# Nanobody design against a RelE/StbE family toxin

The target was a type II toxin-antitoxin system mRNA interferase toxin of the RelE/StbE family, from an Omnitrophica bacterium, and the sequence used may represent one domain of it. The site comprised a strand near the N-terminus and the helical surface beside it.

Target sequence: MSYILLRAFVKKFDSYRAIEQKTIVEVIDDIKKYFETNQASHGLRIKKLFGKIYEARINIHLRIAFFRNKDVVKFFCLGNHSDIQRCLKSFRKLLK

The starting binder was a 112-residue nanobody (VHH): EVQLVESGGGLVQAGGSLRLSCVASGINASLDHMAWYRQPPGNERDWVATISDDGTSYADSVKGRFTVSRDNAKNTLYLQMNSLEPEDTATYYCWDIYNAIWGQGTLVTVSS

Here is the predicted structure of the unmutated complex.
Amino acid sequence: MSYILLRAFVKKFDSYRAIEQKTIVEVIDDIKKYFETNQASHGLRIKKLFGKIYEARINIHLRIAFFRNKDVVKFFCLGNHSDIQRCLKSFRKLLK
Amino acid sequence: EVQLVESGGGLVQAGGSLRLSCVASGINASLDHMAWYRQPPGNERDWVATISDDGTSYADSVKGRFTVSRDNAKNTLYLQMNSLEPEDTATYYCWDIYNAIWGQGTLVTVSS
């Protein structure tokens, strides 16, 4: 299983303060563990949006969108609800 | 697959210095965007420093004492730690943000 944080995700990650970055890193690690063990950690909230696209909610202001194709997981969007909607619009062009 | 291996930890007296190394290996290994974190005994992992093409950044608690650098020819990330304090005692981890990979950690113990 391989995991890739796309450039746009990393750029958004860098814009957060250290305390938010710590939480984001912890959720990324929890997502990795979920796919490697098929067991969700306590409090991890992943939902399928459409196709191979998933969302993990960190809190009311912060979400991660990621794409899974077989043994590859790509993290492509990070932010609030509006940020996720904007990323999904752009990312849908790449999935076809 | 990317692998990260930290080294250079050990026991040092307060006021001393250490240089940690993190060697990246594997097909997609790169040092484009790397960070150091540390986990004090019995505590959570905390951010220390980040290096990317846009520059470097540091936690307030280490600013002016620690320097992150990289040698792309050796695929090695460094953390130079000066003026060490007992509060710097922790296991230090390097982290490859693009590949979401942690190293195994290297223990630094600062005695008073």
């Amino acid at each position: 299983m391989s995991y890739i944080l796309l450039r746009a995700f990393v750029k958004k990650f860098d814009s957060y303060r250290a305390i938010e970055q710590k939480t984001i890193v912890e959720v990324i690690d929890d997502i990795k563990k979920y796919f490697e063990t098929n067991q969700a950690s306590h409090g991890l909230r992943i939902k399928k949006l459409f196709g191979k696209i998933y969302e993990a909610r960190i809190n009311i202001h912060l979400r991660i969108a990621f794409f899974r194709n077989k043994d590859v997981v790509k993290f492509f969007c990070l932010g609030n609800h509006s940020d996720i909607q904007r990323c999904l619009k752009s990312f849908r062009k790449l999935l076809k | 697959e990317v692998q990260l291996v930290e080294s250079g930890g050990g026991l040092v007296q307060a006021g001393g210095s250490l240089r940690l190394s993190c060697v990246a290996s594997g097909i997609n290994a790169s040092l484009d965007h790397m960070a150091w974190y540390r986990q004090p005994p019995g505590n959570e992992r905390d951010w220390v420093a980040t290096i990317s093409d846009d520059g470097t950044s540091y936690a307030d608690s280490v600013k002016g004492r620690f320097t992150v650098s990289r040698d792309n020819a050796k695929n090695t990330l460094y953390l130079q730690m000066n003026s060490l304090e007992p509060e710097d005692t922790a296991t230090y981890y390097c982290w490859d943000i693009y590949n979401a990979i942690w190293g195994q950690g290297t223990l630094v113990t600062v005695s008073s």

Residues are numbered sequentially along each chain, not by an antibody scheme. All structures and effects on binding reported here come from computation, not experiment.

On the target, the strand contributed Y3, I4 and L5, while the helices presented hydrophobic residues (V10, F13, A18, V25, I28) among charged ones (R7, D14, K22, E26, D29, K32). In the starting model, the binder's CDR1 met V10 and D14, its CDR3 reached L5, V10, F13 and K32, and its framework lay against A18, K22, V25 and D29.

## Round 1: W95→D, I97→Y, Y98→H

All three mutations fell in CDR3. Binder W95 had grazed target V25, I97 had packed against V10 and F13, and Y98 had lain on V10 while forming a backbone-to-backbone hydrogen bond with L5. Together, the mutations greatly weakened predicted binding. No reliable pose emerged, so new contacts could not be assigned. Introducing charge and polarity against a hydrophobic surface was one plausible cost.

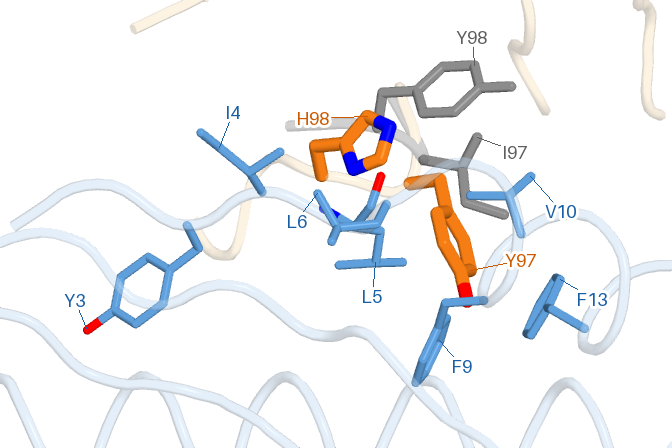
I97→Y and Y98→H, overlaid on the earlier design's pose near target L5, V10 and F13, with old side chains gray, new ones orange and target residues blue. In every panel, a dashed line is a polar contact in that particular model; the text follows the consensus of the predictions, so the two can differ.

## Round 2: H33→N, A100→Y

Binder H33, in CDR1, had packed on target V10 and hydrogen-bonded to D14, while the backbone of A100, in CDR3, had bonded to K32. Given these mutations, the variant was expected to fall far short of the best design so far. Its placement was uncertain. Asparagine may have covered V10 poorly, or tyrosine may have been too large for the alanine's place.

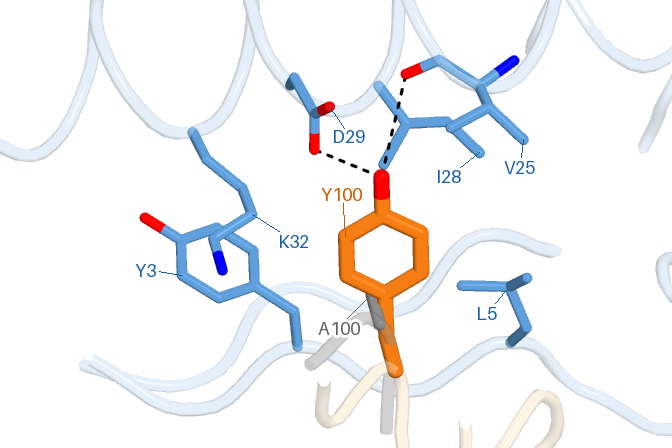
A100→Y, shown with target L5, I28, D29 and K32.

## Round 3: H33→N, I97→S, N99→L

Binder H33 had contacted target V10 and D14, I97 had covered V10 and F13, and N99, in CDR3, had only brushed Y3. This combination was expected to weaken the complex severely, and it yielded no dependable pose. Both H33 and I97 had become smaller polar residues, which probably deprived target V10 of nonpolar packing.

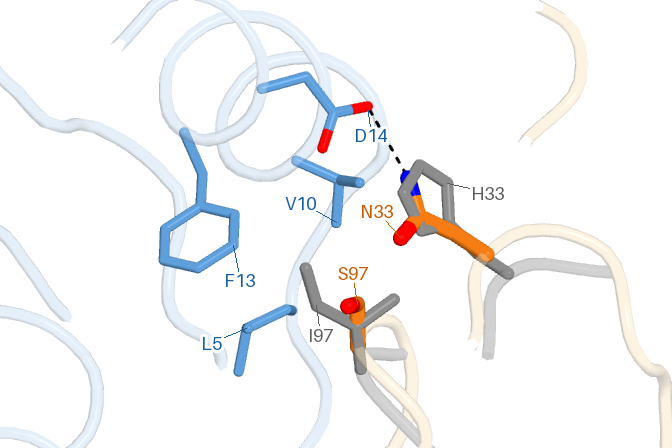
H33→N and I97→S beside target V10, F13 and D14.

## Round 4: Y98→F, A100→P

Both binder residues had made backbone hydrogen bonds, Y98 to target L5 and A100 to K32, and Y98 had also rested on V10. The variant was likely a much poorer binder than the best design so far, and it could not be placed with confidence. Phenylalanine removes only a hydroxyl group, whereas proline constrains the backbone, so distortion of CDR3 was the more natural, though unproven, explanation.

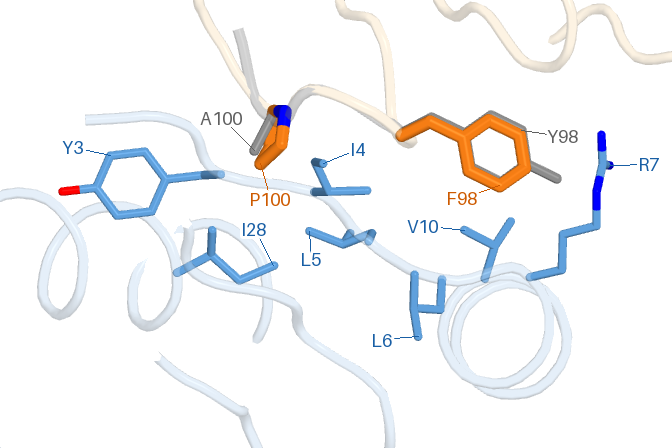
Y98→F and A100→P near target Y3, L5, V10 and I28.

## Round 5: H33→N, W95→F

Binder H33 had bridged target V10 and D14, and W95 had made marginal contact with V25. With both replaced, the modelled complex seemed far more loosely bound, and no trustworthy pose was found. H33→N had now appeared in three heavy losses, which made it suspect, although it was never tested alone. The smaller ring at position 95 may also have supported the interface less well.

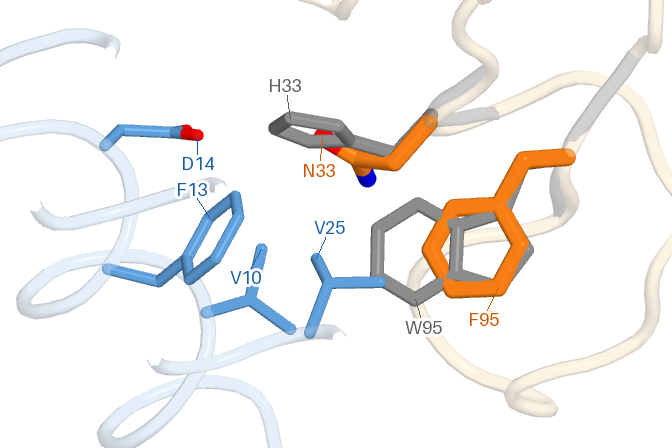
H33→N and W95→F, overlaid on the earlier design's pose with target V10, F13, D14 and V25.

## Round 6: S57→K, N99→R

Binder S57, in CDR2, had lacked any lasting target contact, and N99 had brushed target Y3. Carrying these mutations, the nanobody was predicted to bind better than the best design so far, and both were carried forward.

K57 formed a hydrogen bond to the backbone of target D14, presumably because lysine could span a gap that serine could not. R99 still only grazed Y3, so any contribution it made was not evident from its contacts.

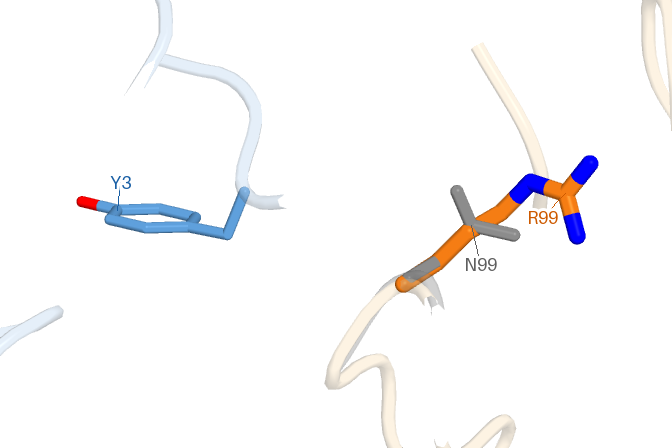
N99→R beside target Y3.

## Round 7: K57→H, I97→M, Y98→P

In the new best design, binder K57 had bonded to the backbone of target D14, I97 had packed on V10, and Y98 had paired with L5 while resting on R7 and V10. The three mutations weakened predicted binding.

M97 reached both V10 and F13, and P98 kept the backbone bond to L5. However, H57 made no stable contact, position 98 no longer packed on R7 or V10, and binder W95 lost F13. These losses apparently outweighed the methionine's added reach.

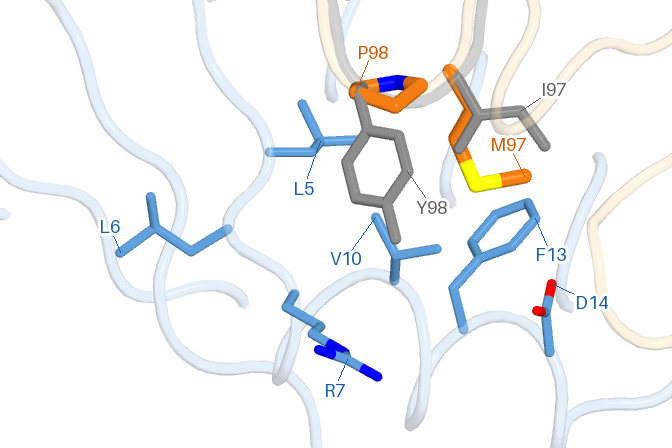
Y98→P and I97→M with target L5, R7, V10 and F13.

## Round 8: I97→L, R99→M

Binder I97 had packed on target V10, and R99 had lightly touched Y3. Given these mutations, the variant was expected to fall short of the best design so far.

L97 packed on L5, V10 and F13, M99 still grazed Y3, and binder H33 gained packing on D14. The contacts therefore did not explain the decline. Position 97 may have favored a β-branched residue, or the arginine may have helped indirectly.

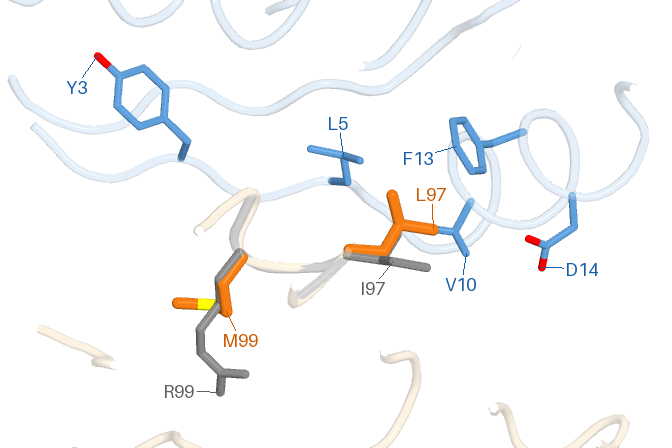
I97→L and R99→M with target Y3, L5, V10 and F13.

## Round 9: K57→Q, A100→T

Binder K57 had hydrogen-bonded to the backbone of target D14, and the backbone of A100 to K32. These mutations were expected to weaken the complex.

T100 kept the backbone bond, added a further hydrogen bond to K32 and packed on L5 and K32. Meanwhile, Q57 had no lasting contact, and binder framework residue W102 lost its packing on target D29. The cost may have come from removing the lysine near D14, or from threonine nudging W102 aside.

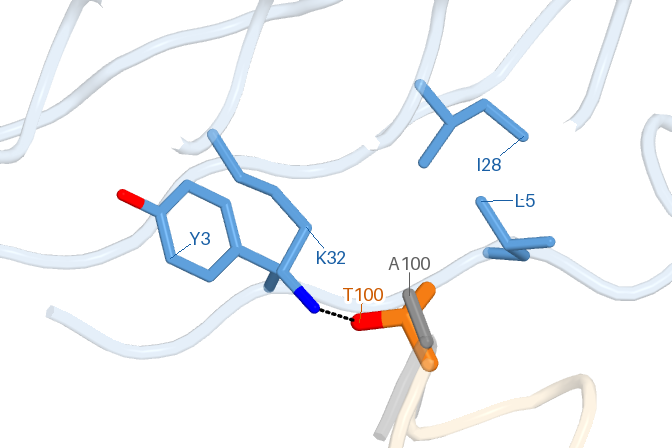
A100→T with target Y3, L5, I28 and K32.

## Round 10: S30→N, S52→K, K57→Q, I97→V

Binder S30 (CDR1) and S52 (CDR2) had made no persistent target contact, K57 had bonded to the backbone of target D14, and I97 had packed on V10. The variant was likely a better binder than the best design so far, and all four mutations were carried forward.

K52 now packed on D14, while N30 and Q57 stayed clear of the target. V97 preserved the V10 contact with a smaller β-branched side chain. CDR2 had in effect moved its lysine to another position beside the acidic D14, which may have offset K57→Q, though no single mutation could be credited.

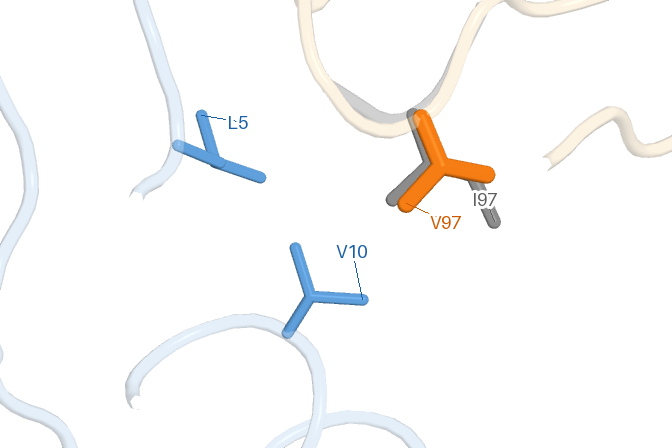
I97→V beside target L5 and V10.

## Round 11: Y98→W, R99→N

Binder Y98 had paired with the backbone of target L5 and packed on V10, while R99 had brushed Y3. With these mutations, the modelled complex seemed more loosely bound.

W98 retained the tyrosine's contacts and added R7, and N99 remained marginal at Y3. Binder K52 exchanged its packing on target D14 for a salt bridge, while H33 lost V10. The larger ring may have shifted the neighboring loops, but loss of the arginine was an equally possible cause.

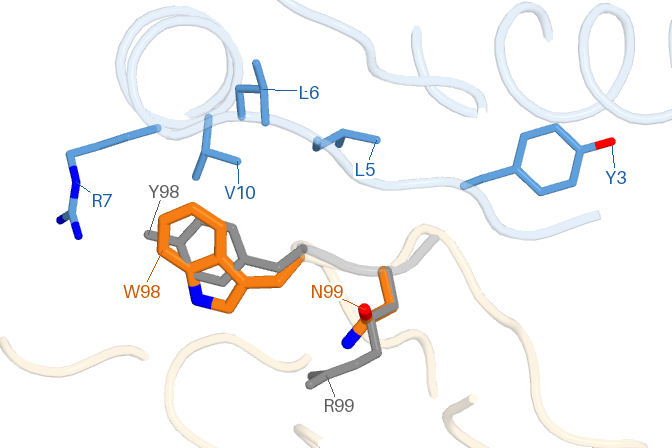
Y98→W and R99→N with target Y3, L5, R7 and V10.

## Round 12: V97→G, Y98→N

Binder V97 and Y98 had both packed on target V10, and Y98 had also made the backbone bond to L5. Carrying these mutations, the nanobody was predicted to bind far worse than the best design so far, with no credible pose. The pair removed most of the nonpolar surface that CDR3 offered to V10, and glycine may also have loosened the loop.

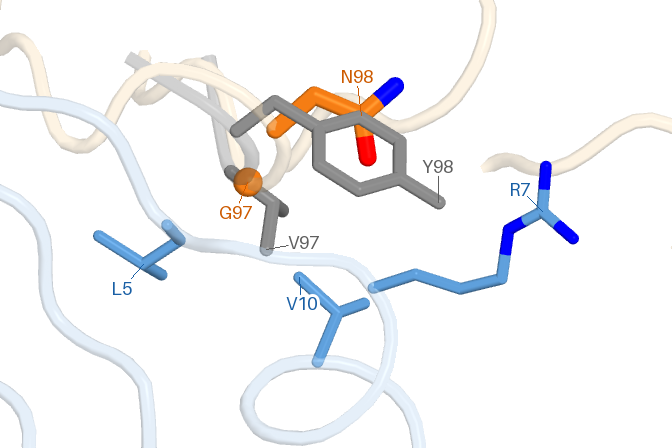
Y98→N and V97→G near target L5, R7 and V10.

## Round 13: H33→F, R99→M

Binder H33 had packed on target V10 and hydrogen-bonded to D14, and R99 had grazed Y3. The two mutations weakened predicted binding.

F33 packed on V10 and D14 without the hydrogen bond, and M99 remained peripheral. Binder K52 gained a salt bridge to D14 and V97 reached F13, but framework E44 lost its packing on target K22. The rigid phenyl ring may have fitted imperfectly, although R99→M had also accompanied the decline in round 8.

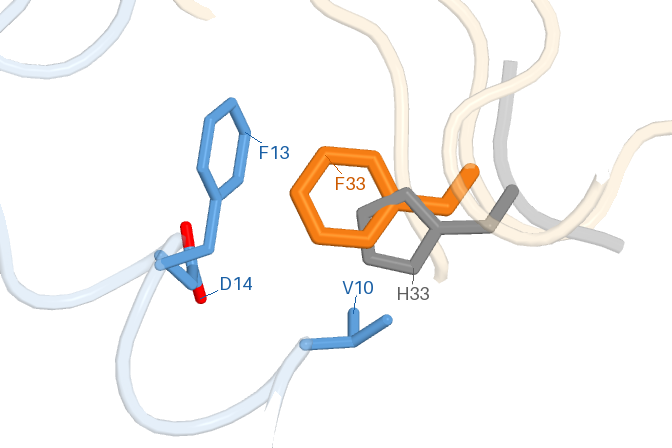
H33→F with target V10, F13 and D14.

## Round 14: H33→K, V97→Y, A100→V

Binder H33 had contacted target V10 and D14, V97 had rested on V10, and the backbone of A100 had bonded to K32. Given these mutations, the variant was expected to fall far below the best design so far, and its pose was unresolved. Lysine might have suited D14, but it would also have brought a charge close to V10. Added bulk at positions 97 and 100 may have crowded CDR3.

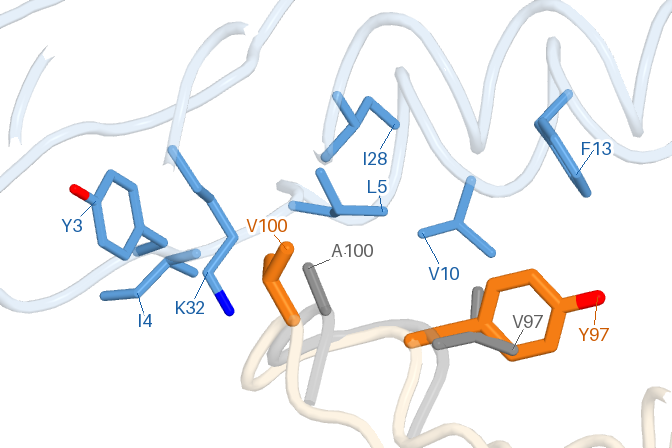
A100→V and V97→Y with target L5, V10, F13, I28 and K32.

## Round 15: K52→L, Y98→R

Binder K52 had packed on target D14, and Y98 had paired with L5 and covered V10. These mutations were expected to weaken the complex substantially.

L52 scarcely reached D14, and R98 kept the backbone bond but lost V10. Binder V97 gained F13, while E44 lost its packing on K22. The charges were probably mismatched, since a positive group had left the vicinity of target D14 and another had appeared near the basic R7.

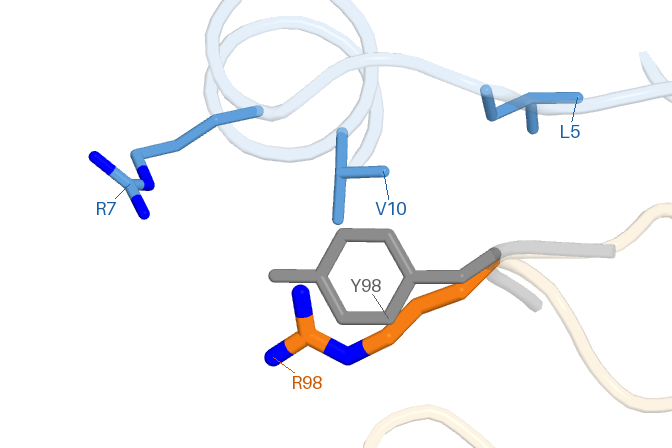
Y98→R with target L5, R7 and V10.

## Round 16: N30→S, K52→S, R99→N

Each mutation restored a starting residue. Binder N30 had made no lasting contact, K52 had packed on target D14, and R99 had brushed Y3. The variant was likely a poorer binder than the best design so far.

Neither serine engaged the target, and N99 only grazed Y3. The clearest change was that CDR2 no longer reached D14, which supported a role for its lysine without excluding one for R99.

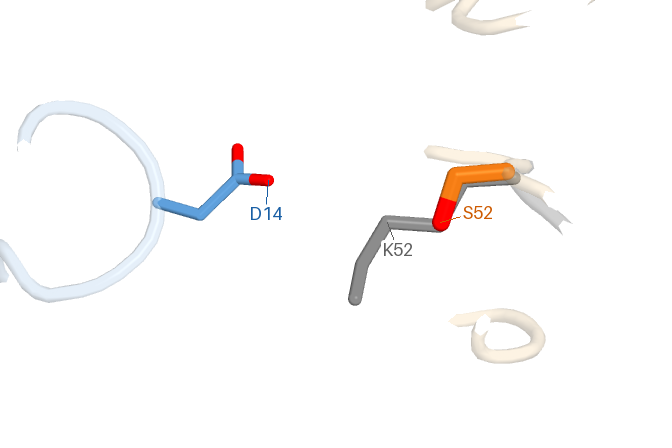
K52→S beside target D14.

## Round 17: K52→Y, V97→I, A100→W

Binder K52 had lain against target D14, V97 had packed on V10, and the backbone of A100 had bonded to K32. With these mutations, the complex seemed far more loosely bound in the prediction, which gave no reliable pose. Isoleucine had been accommodated at position 97 earlier, so the likelier causes were tryptophan's bulk at position 100 and the loss of charge near D14.

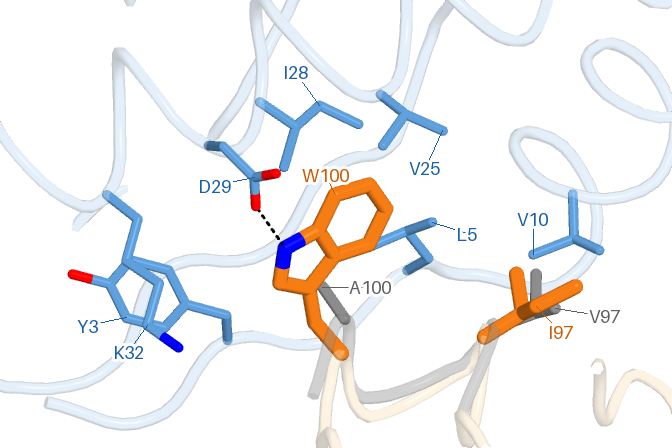
A100→W and V97→I with target L5, V10, I28, D29 and K32.

## Round 18: H33→M, Q57→K, I101→L

Binder H33 had packed on target V10 and hydrogen-bonded to D14, Q57 had lacked a stable contact, and I101, in CDR3, had grazed K32. Carrying these mutations, the nanobody was predicted to bind better than the best design so far, and all three were kept.

M33 packed on V10 and D14, and L101 remained marginal at K32. Both K57 and K52 formed salt bridges with D14. The lysines plausibly satisfied the aspartate, leaving the flexible methionine to provide packing, although the individual effects were not separated.

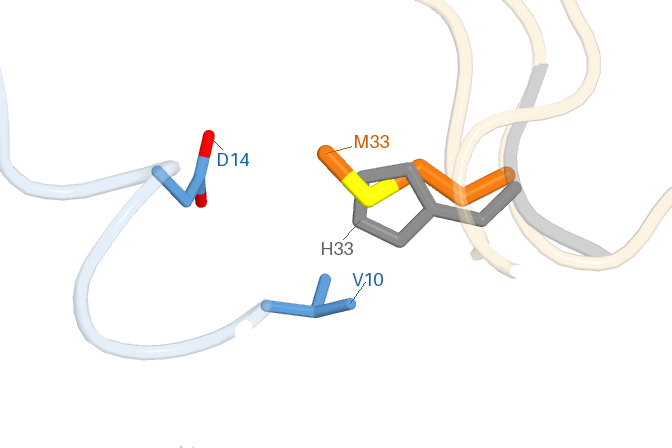
H33→M with target V10 and D14.

## The resulting design and the target's preferences

The round 18 variant was the best overall, with a confidently modelled interface and far better predicted binding than the starting nanobody. It carried S30→N, H33→M, S52→K, S57→K, I97→V, N99→R and I101→L.

Final sequence: EVQLVESGGGLVQAGGSLRLSCVASGINANLDMMAWYRQPPGNERDWVATIKDDGTKYADSVKGRFTVSRDNAKNTLYLQMNSLEPEDTATYYCWDVYRALWGQGTLVTVSS

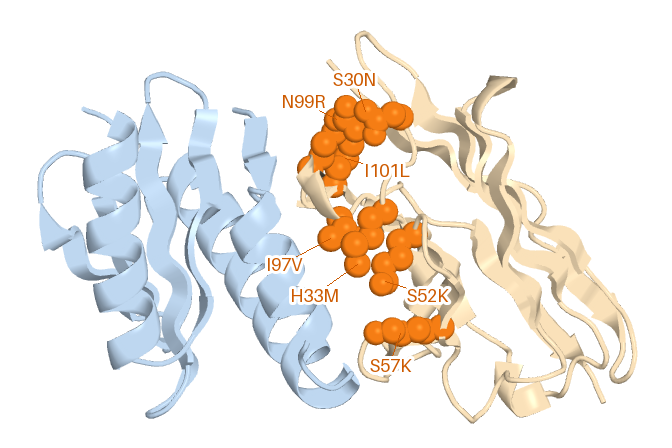
The whole final complex, with the target pale blue, the binder pale orange and side chains that differ from the start as orange spheres.

Because mutations were always combined, preferences at single positions remained inferences. Around target D14, the predictions favored lysines at binder positions 52 and 57. Over target V10, they favored methionine at 33, a β-branched hydrophobic residue at 97 and tyrosine at 98, whose backbone also paired with target L5. They further favored keeping W95 against target F13 and V25, a small alanine at 100 with its backbone bond to K32, and arginine at 99, although its contacts did not explain why.

The binder framework completed the interface, with W47 on target A18, W102 on V25 and D29, and E44 salt-bridged to K22 despite lying near the like-charged E26. These positions were never varied.

The predictions disfavored asparagine or lysine at binder position 33, glycine, serine or tyrosine at 97, any tested replacement of W95, Y98 or A100, and a CDR2 left without a lysine near target D14. Extra contacts alone did not ensure better predicted binding, which appeared to depend on matching the charge of D14 while preserving the close fit of CDR3.